# Editing a nanobody against an S4 domain protein

Our target was an RNA-binding S4 domain-containing protein from Gammaproteobacteria.

Target sequence: MAESVRLDRWLWAARFFKTRRLAVDAIKGGKVDVDGVRAKPARAVRAGNRLLIRKGPQTFEVDVEGLAEQRGPAPQAEALYTETDASVRA

Starting nanobody, numbered sequentially along the chain: EVQLQESGGGLVQAGGSLRLSCAASGRTFSIAAMGWFRQAPGKEREFVAEIIVRGGSTYYADSVKGRFTISRDNAKNTVYLQMNSLKPEDTAVYYCAAILRGGFIQYYWGQGTQVTVSS

Folding the sequences together gives this model.
Amino acid sequence: MAESVRLDRWLWAARFFKTRRLAVDAIKGGKVDVDGVRAKPARAVRAGNRLLIRKGPQTFEVDVEGLAEQRGPAPQAEALYTETDASVRA
Amino acid sequence: EVQLQESGGGLVQAGGSLRLSCAASGRTFSIAAMGWFRQAPGKEREFVAEIIVRGGSTYYADSVKGRFTISRDNAKNTVYLQMNSLKPEDTAVYYCAAILRGGFIQYYWGQGTQVTVSS
């Protein structure tokens, strides 16, 4: 079985939100889809998943490249995902 | 299953320059990021610089900003650390590091290369 991390923890580790609570609130507010489906905070995230993250006026579309349970420095966080071409153009 | 080979270390006077190289082999298609850490005697290994393979974004420790430059060549499997304006406090073993995509973040390490900066 592929390794996984909770969506709320992954979003925090990847630095999309400053705290896990903010990540949880965004997910509960319908701001995060995993593979095209509205997700819950405990949704298992694996490499290869595609996330849509609505954060204020911006929407990020990212492919999950790696996993982390803790929030590290920004370079480690950026290694967790790759933004899609559609997201970069927006 | 990634092997990292550092080279380019040595002895240099303060104010001088060195260029470190790190060649990756093995499962290099899975590399998400490569970088450099260093460890001085009696100290913990510390982050120096990193480059993200996709997009080429670079990151530096505050202590080396403006003096060190990380780059990746056309071969995509080799990274360099250009170290300018070297200081005695830069003396350390420099380790190449790689992060592979697909699983939990884990650094894979090279054997290290000694850089000694004399005053």
């Amino acid at each position: 079985m592929a390794e996984s991390v909770r969506l709320d923890r992954w979003l925090w580790a990847a630095r999309f939100f400053k705290t896990r609570r903010l990540a949880v609130d965004a997910i509960k507010g319908g701001k995060v889809d995993v593979d095209g489906v509205r997700a819950k905070p405990a949704r298992a995230v694996r490499a290869g998943n595609r996330l849509l993250i609505r954060k204020g006026p911006q929407t990020f579309e990212v492919d999950v490249e790696g996993l982390a349970e803790q929030r590290g420095p920004a370079p480690q966080a950026e290694a967790l995902y790759t933004e899609t071409d559609a997201s970069v153009r927006a | 299953e990634v092997q990292l080979q550092e080279s380019g270390g040595g002895l240099v006077q303060a104010g001088g320059s060195l260029r470190l190289s790190c060649a990756a082999s093995g499962r290099t298609f899975s590399i998400a990021a490569m970088g450099w850490f260093r460890q001085a005697p009696g100290k913990e290994r510390e982050f120096v610089a990193e480059i993200i393979v996709r997009g080429g974004s670079t990151y530096y420790a505050d202590s080396v900003k403006g003096r060190f430059t990380i780059s990746r060549d056309n071969a995509k499997n080799t990274v360099y650390l250009q170290m300018n304006s070297l200081k005695p406090e830069d003396t350390a073993v420099y380790y190449c590091a790689a992060i592979l995509r697909g699983g939990f973040i884990q650094y894979y390490w090279g054997q290290g290369t000694q850089v000694t900066v004399s005053s």

Every structure and binding effect described here was predicted by computation rather than measured.

## Round 1: R101→S/G103→K

We began in the nanobody's CDR3, where R101 formed a salt bridge with target E65 and G103 made a backbone hydrogen bond to target L67. The calculation strongly disfavored this pair of substitutions. It gave no reliable pose, so the lost charge pair and crowding at the glycine were both possible causes.

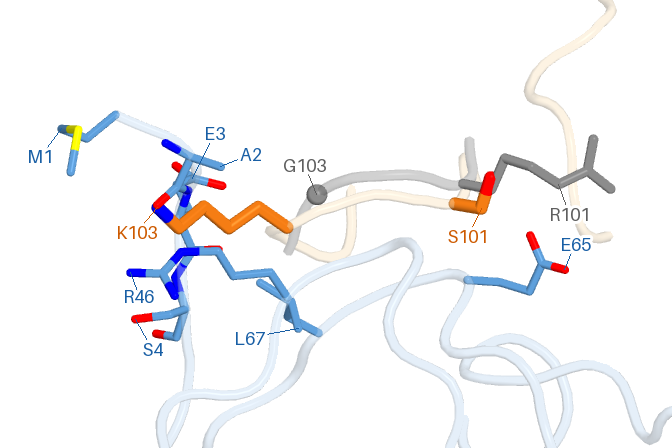
Binder G103→K/R101→S laid onto the earlier pose near target E3, E65 and L67, with old side chains gray, new ones orange and target residues blue. Throughout, dashed lines are the polar contacts of just the one model drawn; the description keeps to bonds found in a majority of the models.

## Round 2: R54→K/F104→K

R54, in CDR2, paired with target E65 and touched T82, while F104, in CDR3, lay against target E3, V5 and L67 through E69. With lysine at both positions, the nanobody was expected to be a far weaker binder. Its placement was uncertain, but a flexible, charged chain would probably replace the ring's broad packing poorly.

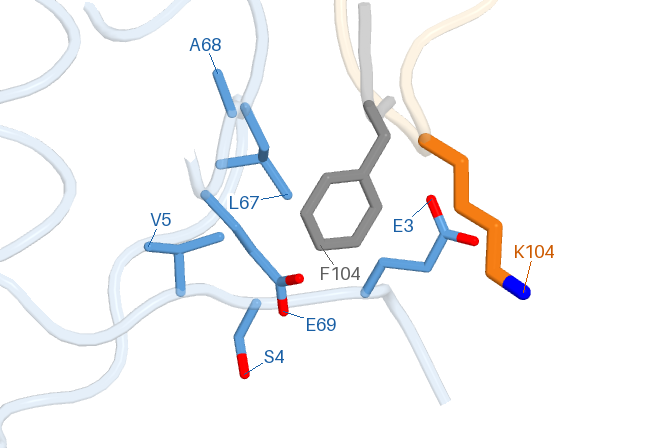
Binder F104→K laid onto the earlier pose beside target V5, L67 and E69.

## Round 3: F104→Y

Here the same ring, whose backbone also bonded to target E3, acquired a hydroxyl. By the model, binding was about as likely as before, and the starting design remained the running best. Tyrosine kept the old contacts and added hydrogen bonds to target E69 and the S4 backbone, while binder I105 picked up target A79. Those extra contacts brought no evident benefit.

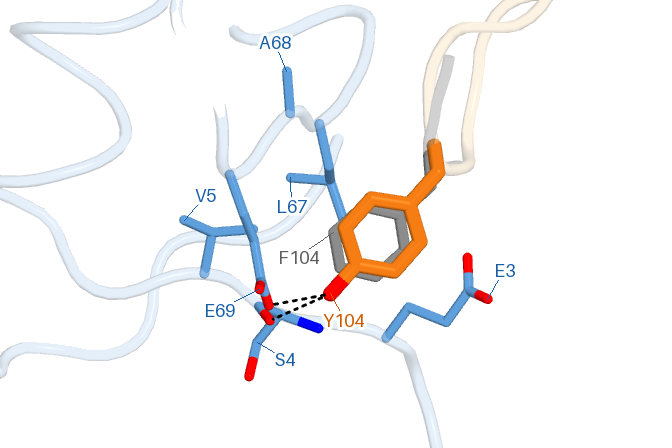
Binder F104→Y among target E3, S4, V5, L67 and E69.

## Round 4: Y107→S

Further along CDR3, Y107 rested against Q76 in the target's helix. Shrinking it to serine was predicted to destabilize the complex severely. No dependable pose emerged, suggesting that the ring mattered either for covering Q76 or for supporting its own loop.

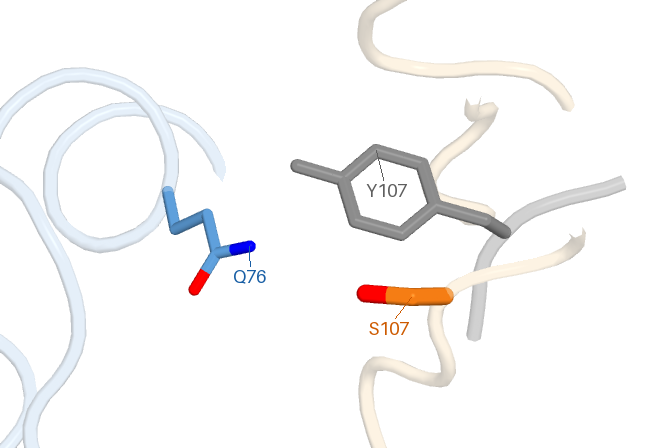
Binder Y107→S beside target Q76.

## Round 5: R54→K/S57→A/Y59→F

Back in CDR2, R54 paired with target E65, S57 had no lasting partner, and Y59 touched and hydrogen-bonded to target E78. The variant was much less likely to bind, by the model, which could not place it convincingly. Lysine's narrower hydrogen-bonding options may have contributed, but no substitution was tested alone.

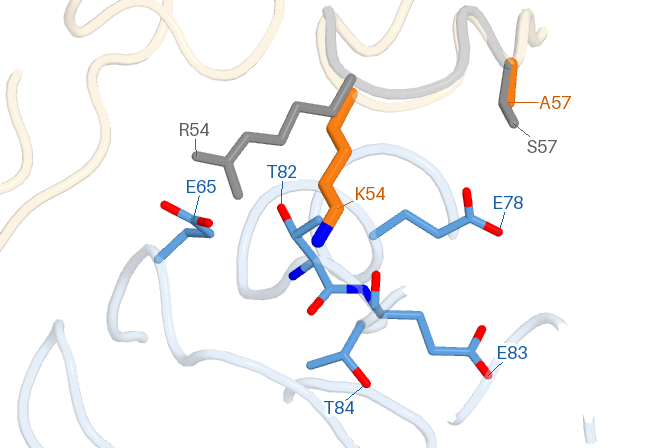
Binder R54→K/S57→A laid onto the earlier pose near target E65, E78 and T82.

## Round 6: Y59→I/F104→L/Y107→F

These three aromatic binder residues met target E78, the patch around V5 and L67, and Q76, respectively. Replacing them together was heavily disfavored by the calculation. Without a trustworthy pose, we could not separate the loss of rings from the loss of hydroxyls.

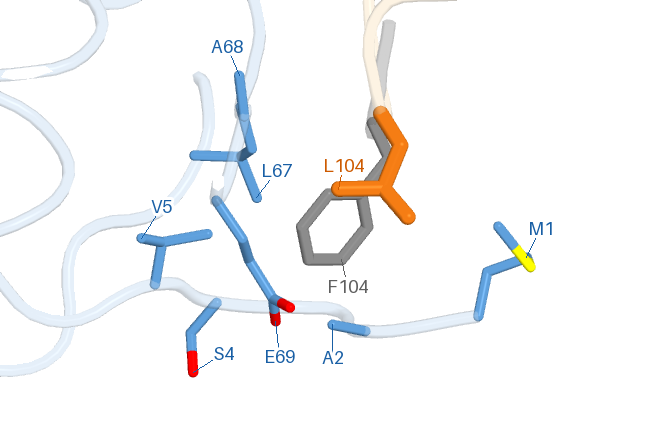
Binder F104→L near target V5, L67, A68 and E69.

## Round 7: A33→L/S57→N/I105→P

A33, in CDR1, grazed target A79, and S57 had no regular contact. I105 lay against target Q76 and L80 and bonded backbone to backbone with L67. A much weaker binder was expected from this combination, and its pose was unresolved. Proline lacks a backbone NH, so it may have broken the pairing with L67, though leucine could also have crowded the helix.

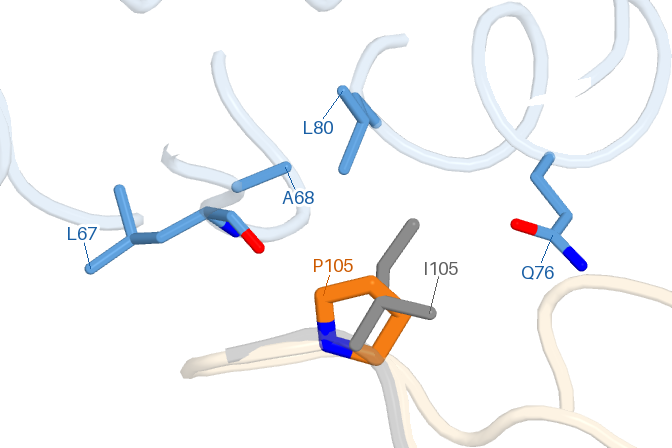
Binder I105→P near target L67, Q76 and L80.

## Round 8: F29→D/I52→K/S57→N

Of these binder residues, only I52 in CDR2 consistently touched the target, at E78. The calculation favored the trio, which became the running best. K52 still lay against E78 and now hydrogen-bonded to the target backbone at E78 and Y81, while D29 and N57 found no steady partners. An amine meeting carbonyls at the end of a helix was a plausible explanation, although lysine's contribution was not isolated.

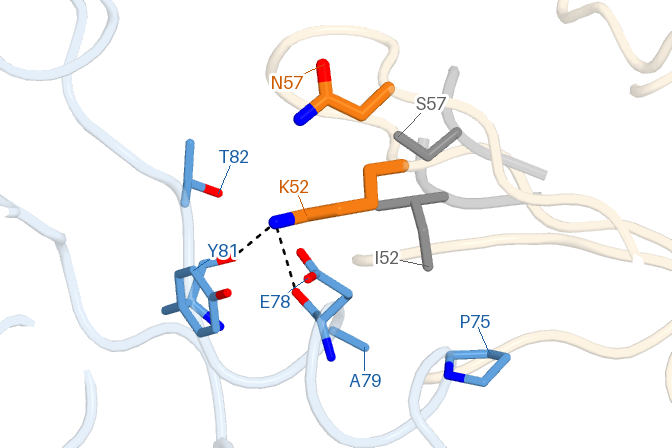
Binder I52→K/S57→N near target E78, A79, Y81 and T82.

## Round 9: A32→F/K52→R/R54→L

In this new background, A32 in CDR1 brushed target A79, K52 held those backbone bonds, and R54 paired with target D63 and E65. The substitutions were predicted to destabilize the complex greatly. No credible pose remained; either the lost salt bridges or the added bulk could have been responsible.

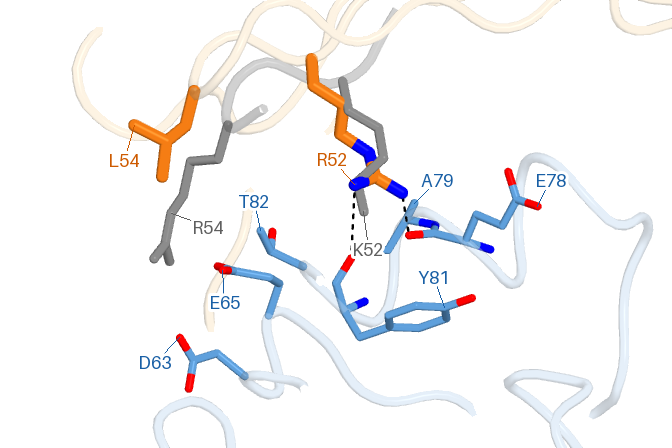
Binder K52→R/R54→L near target D63, E65, E78 and Y81.

## Round 10: G102→I/F104→P/Y107→H

Within CDR3, G102 bonded backbone to backbone with target E65, F104 covered the V5 and L67 patch, and Y107 touched Q76. The model rated this variant far less likely to bind and left its position unsettled. A branched residue and a proline so close together probably distorted the loop.

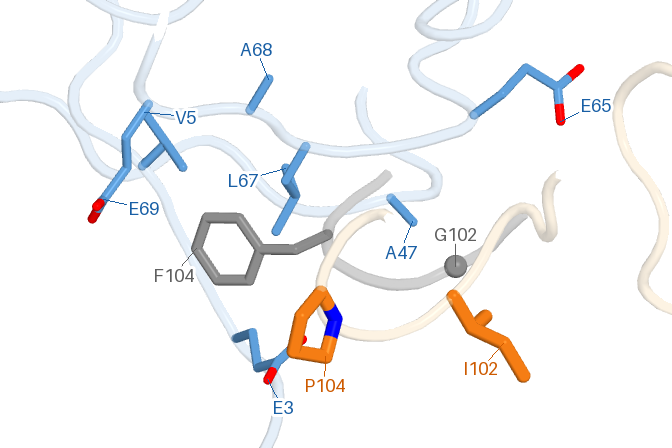
Binder F104→P/G102→I laid onto the earlier pose near target V5, E65 and L67.

## Round 11: G55→R

G55 sat in CDR2 with no persistent target contact. Arginine there was expected to make a stronger binder, and this became the running best. It lay along target T82 and T84 and formed a salt bridge with D85, probably the benefit of a long, positive side chain.

The rest of the interface shifted too. Binder A32 reached target E65, K52 reached T82, and N57 bonded to the E83 backbone. Meanwhile, binder E50 left target P75, R54 lost its E65 salt bridge, and Y59 lost its hydrogen bond to E78.

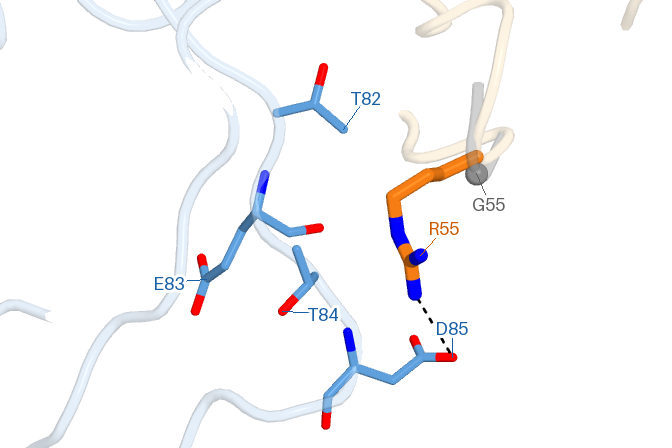
Binder G55→R beside target T82, T84 and D85, with the old binder laid onto the new pose.

## Round 12: Y59→N/F104→Y

Binder Y59 now merely leaned on target E78, while F104 still covered its patch. This pair was predicted to stabilize the complex and was carried forward as the running best. Y104 kept the packing and hydrogen-bonded to target E69, N59 hardly reached E78, and binder E50 sat near that same acidic residue. Since F104→Y alone had been neutral in the starting design, the gain might have come from N59, the combination or the altered background.

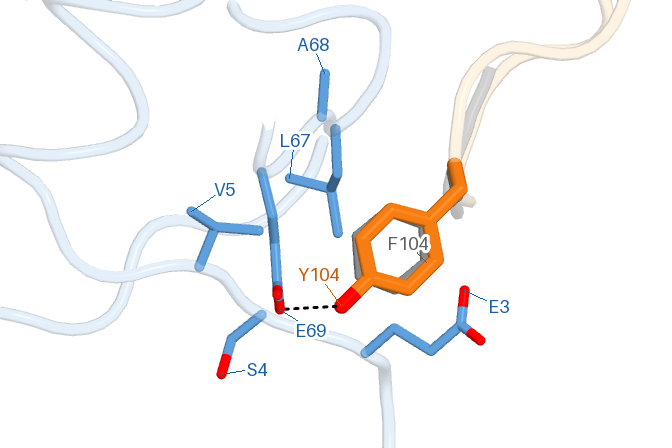
Binder F104→Y against target V5, L67, A68 and E69.

## Round 13: E50→K

That left E50, in CDR2, close to a like charge on target E78. Reversing the binder's charge was strongly disfavored by the calculation, which found no convincing pose. The contacts did not explain this. Perhaps E50 helped organize the nanobody itself, for instance by balancing nearby K52.

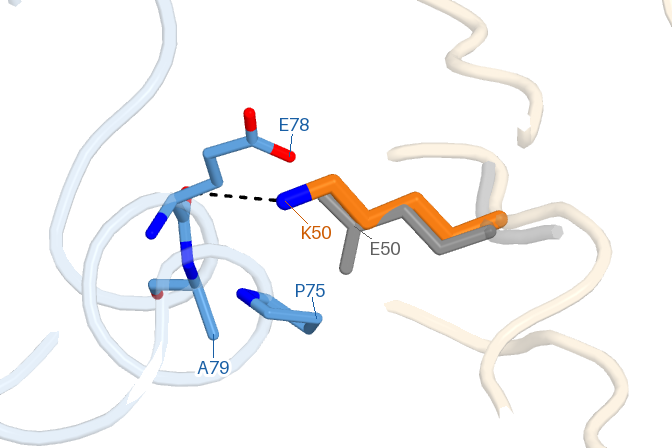
Binder E50→K near target P75, E78 and A79.

## Round 14: R101→Q/I105→V

R101 still paired with target E65, and I105 nestled against target G66, A79 and L80 while bonding to the L67 backbone. This version was expected to bind far more weakly and could not be placed reliably. Losing the charge fitted round 1, but valine's shorter reach could also have mattered.

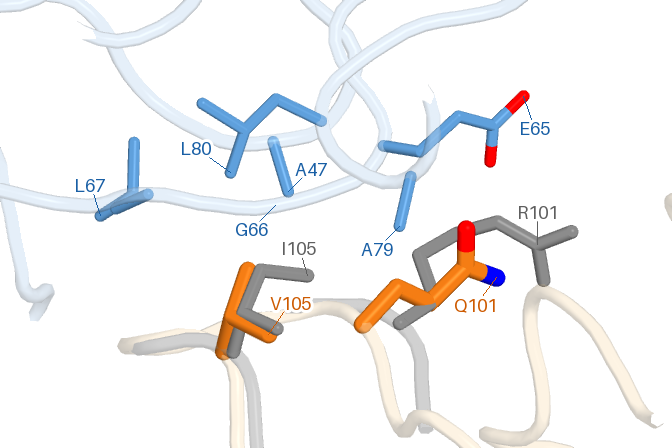
Binder I105→V/R101→Q near target E65, G66, A79 and L80.

## Round 15: R55→T

Binder R55 touched target T82 and T84 and paired with D85, though it also approached the positive target R50. With threonine, binding became much less likely by the model. Only the T82 contact survived. Together with round 11, this suggested that reaching D85 and T84 outweighed any repulsion from R50.

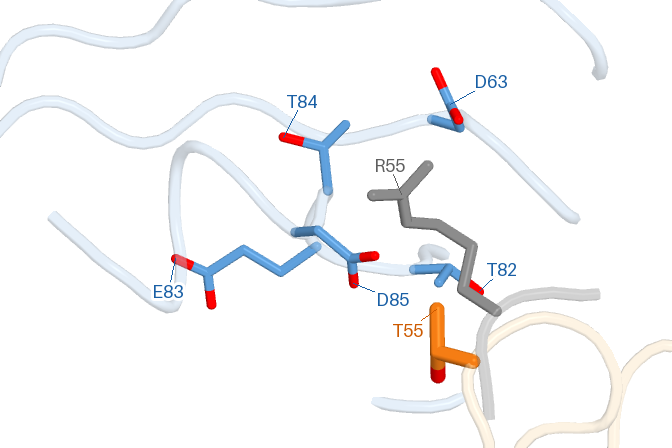
Binder R55→T beside target T82, T84 and D85.

## Round 16: N59→D/G102→A

Binder N59 only skimmed target E78, and G102 made its backbone bond to target E65. These small substitutions were predicted to be highly destabilizing, with no clear pose. Aspartate may have repelled E78, or even a methyl group may have been too much at position 102.

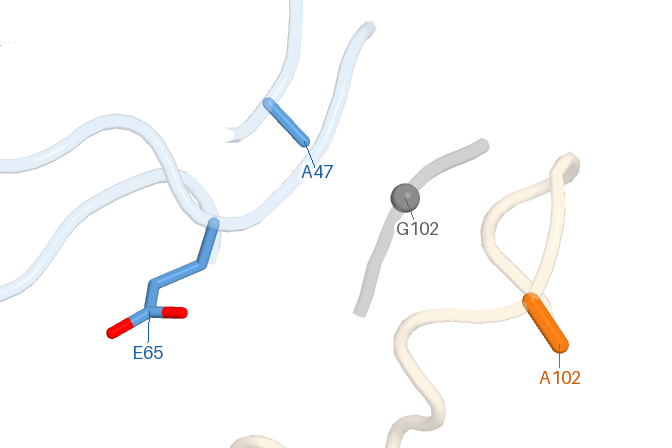
Binder G102→A laid onto the earlier pose near target A47 and E65.

## Round 17: Y104→R

Binder Y104 spread across target E3, V5 and L67 through E69, hydrogen-bonding to E69. The calculation disfavored arginine, though less sharply than the preceding variant. R104 formed a salt bridge with E69 and a backbone hydrogen bond to E3, but packed only against L67. Broad aromatic coverage seemed more valuable than the charge pair.

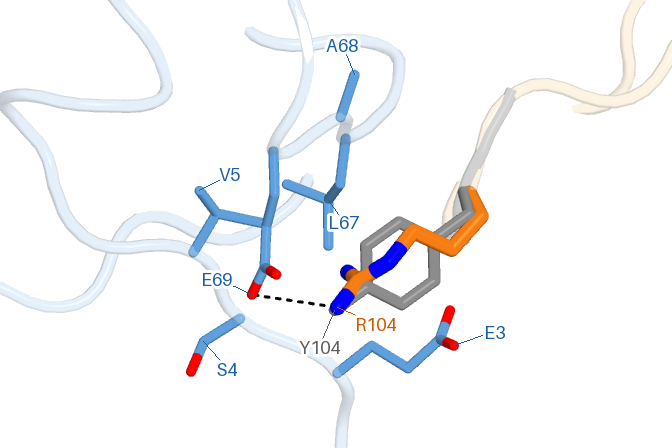
Binder Y104→R among target E3, V5, L67 and E69.

## Round 18: R54→I/G103→F

In the running best, R54 again paired with target E65, and G103 bonded to the target's L67 backbone. The hydrophobic replacements were expected to yield a far weaker binder, and no reliable pose was found. As in round 1, a lost arginine and an enlarged glycine were inseparable suspects.

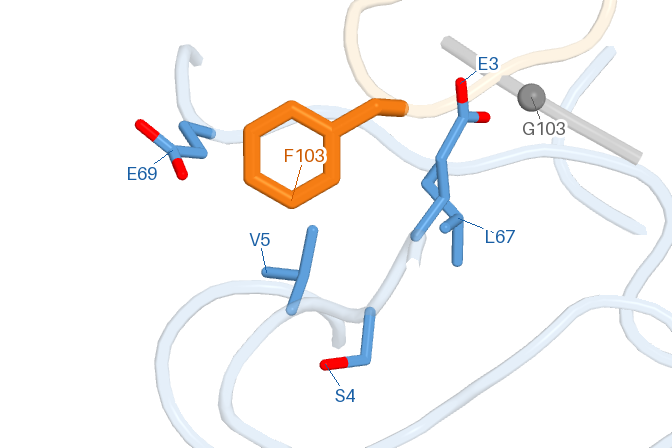
Binder G103→F near target E3, V5 and L67.

## Round 19: G102→L

Here binder G102, with its backbone bond to target E65, changed alone. Leucine was predicted to destabilize the complex markedly, leaving the pose undetermined. As with the isoleucine and alanine variants, the likely problem was too little room or a backbone shape that suited glycine.

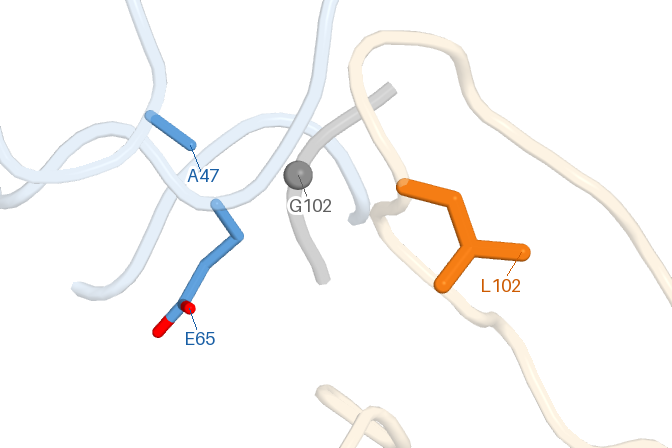
Binder G102→L laid onto the earlier pose near target A47 and E65.

## The resulting design and what the target wanted

The overall best came from round 12 and carried F29→D/I52→K/G55→R/S57→N/Y59→N/F104→Y. It was expected to be a far stronger binder than the start, although its predicted interface was only moderately confident.

Final sequence: EVQLQESGGGLVQAGGSLRLSCAASGRTDSIAAMGWFRQAPGKEREFVAEIKVRRGNTNYADSVKGRFTISRDNAKNTVYLQMNSLKPEDTAVYYCAAILRGGYIQYYWGQGTQVTVSS

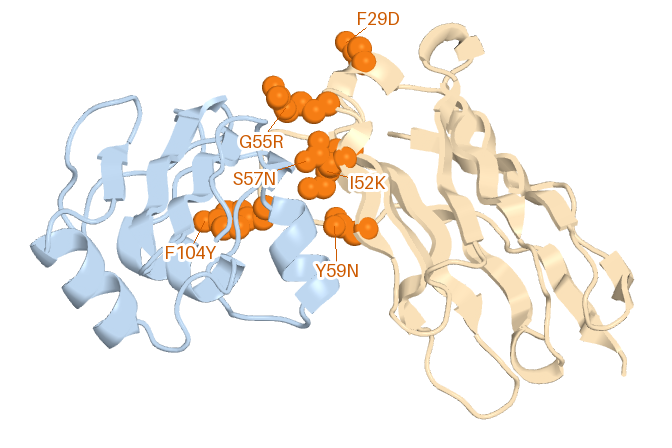
The whole final complex, with the target pale blue, the binder pale orange and side chains that differ from the start as orange spheres.

So what did the predictions favor? In CDR3, they favored backbone pairing with target E65 and L67 through G102, G103 and I105. Position 104 suited phenylalanine or tyrosine over target V5 and L67, while I105 and Y107 covered the target helix. In CDR2, they favored long, positive side chains: K52 for the target's E78 and Y81 backbone, and R55 for T82, T84 and D85. Binder R54 and R101 both paired with target E65, and every variant replacing either was disfavored, though always alongside other substitutions.

The predictions argued against enlarging the CDR3 glycines, most directly G102, against shortening R55 or Y107, and against trading the ring at 104 for a charge. They also favored keeping binder E50: even on this acidic surface, added positive charge was favored only at particular positions.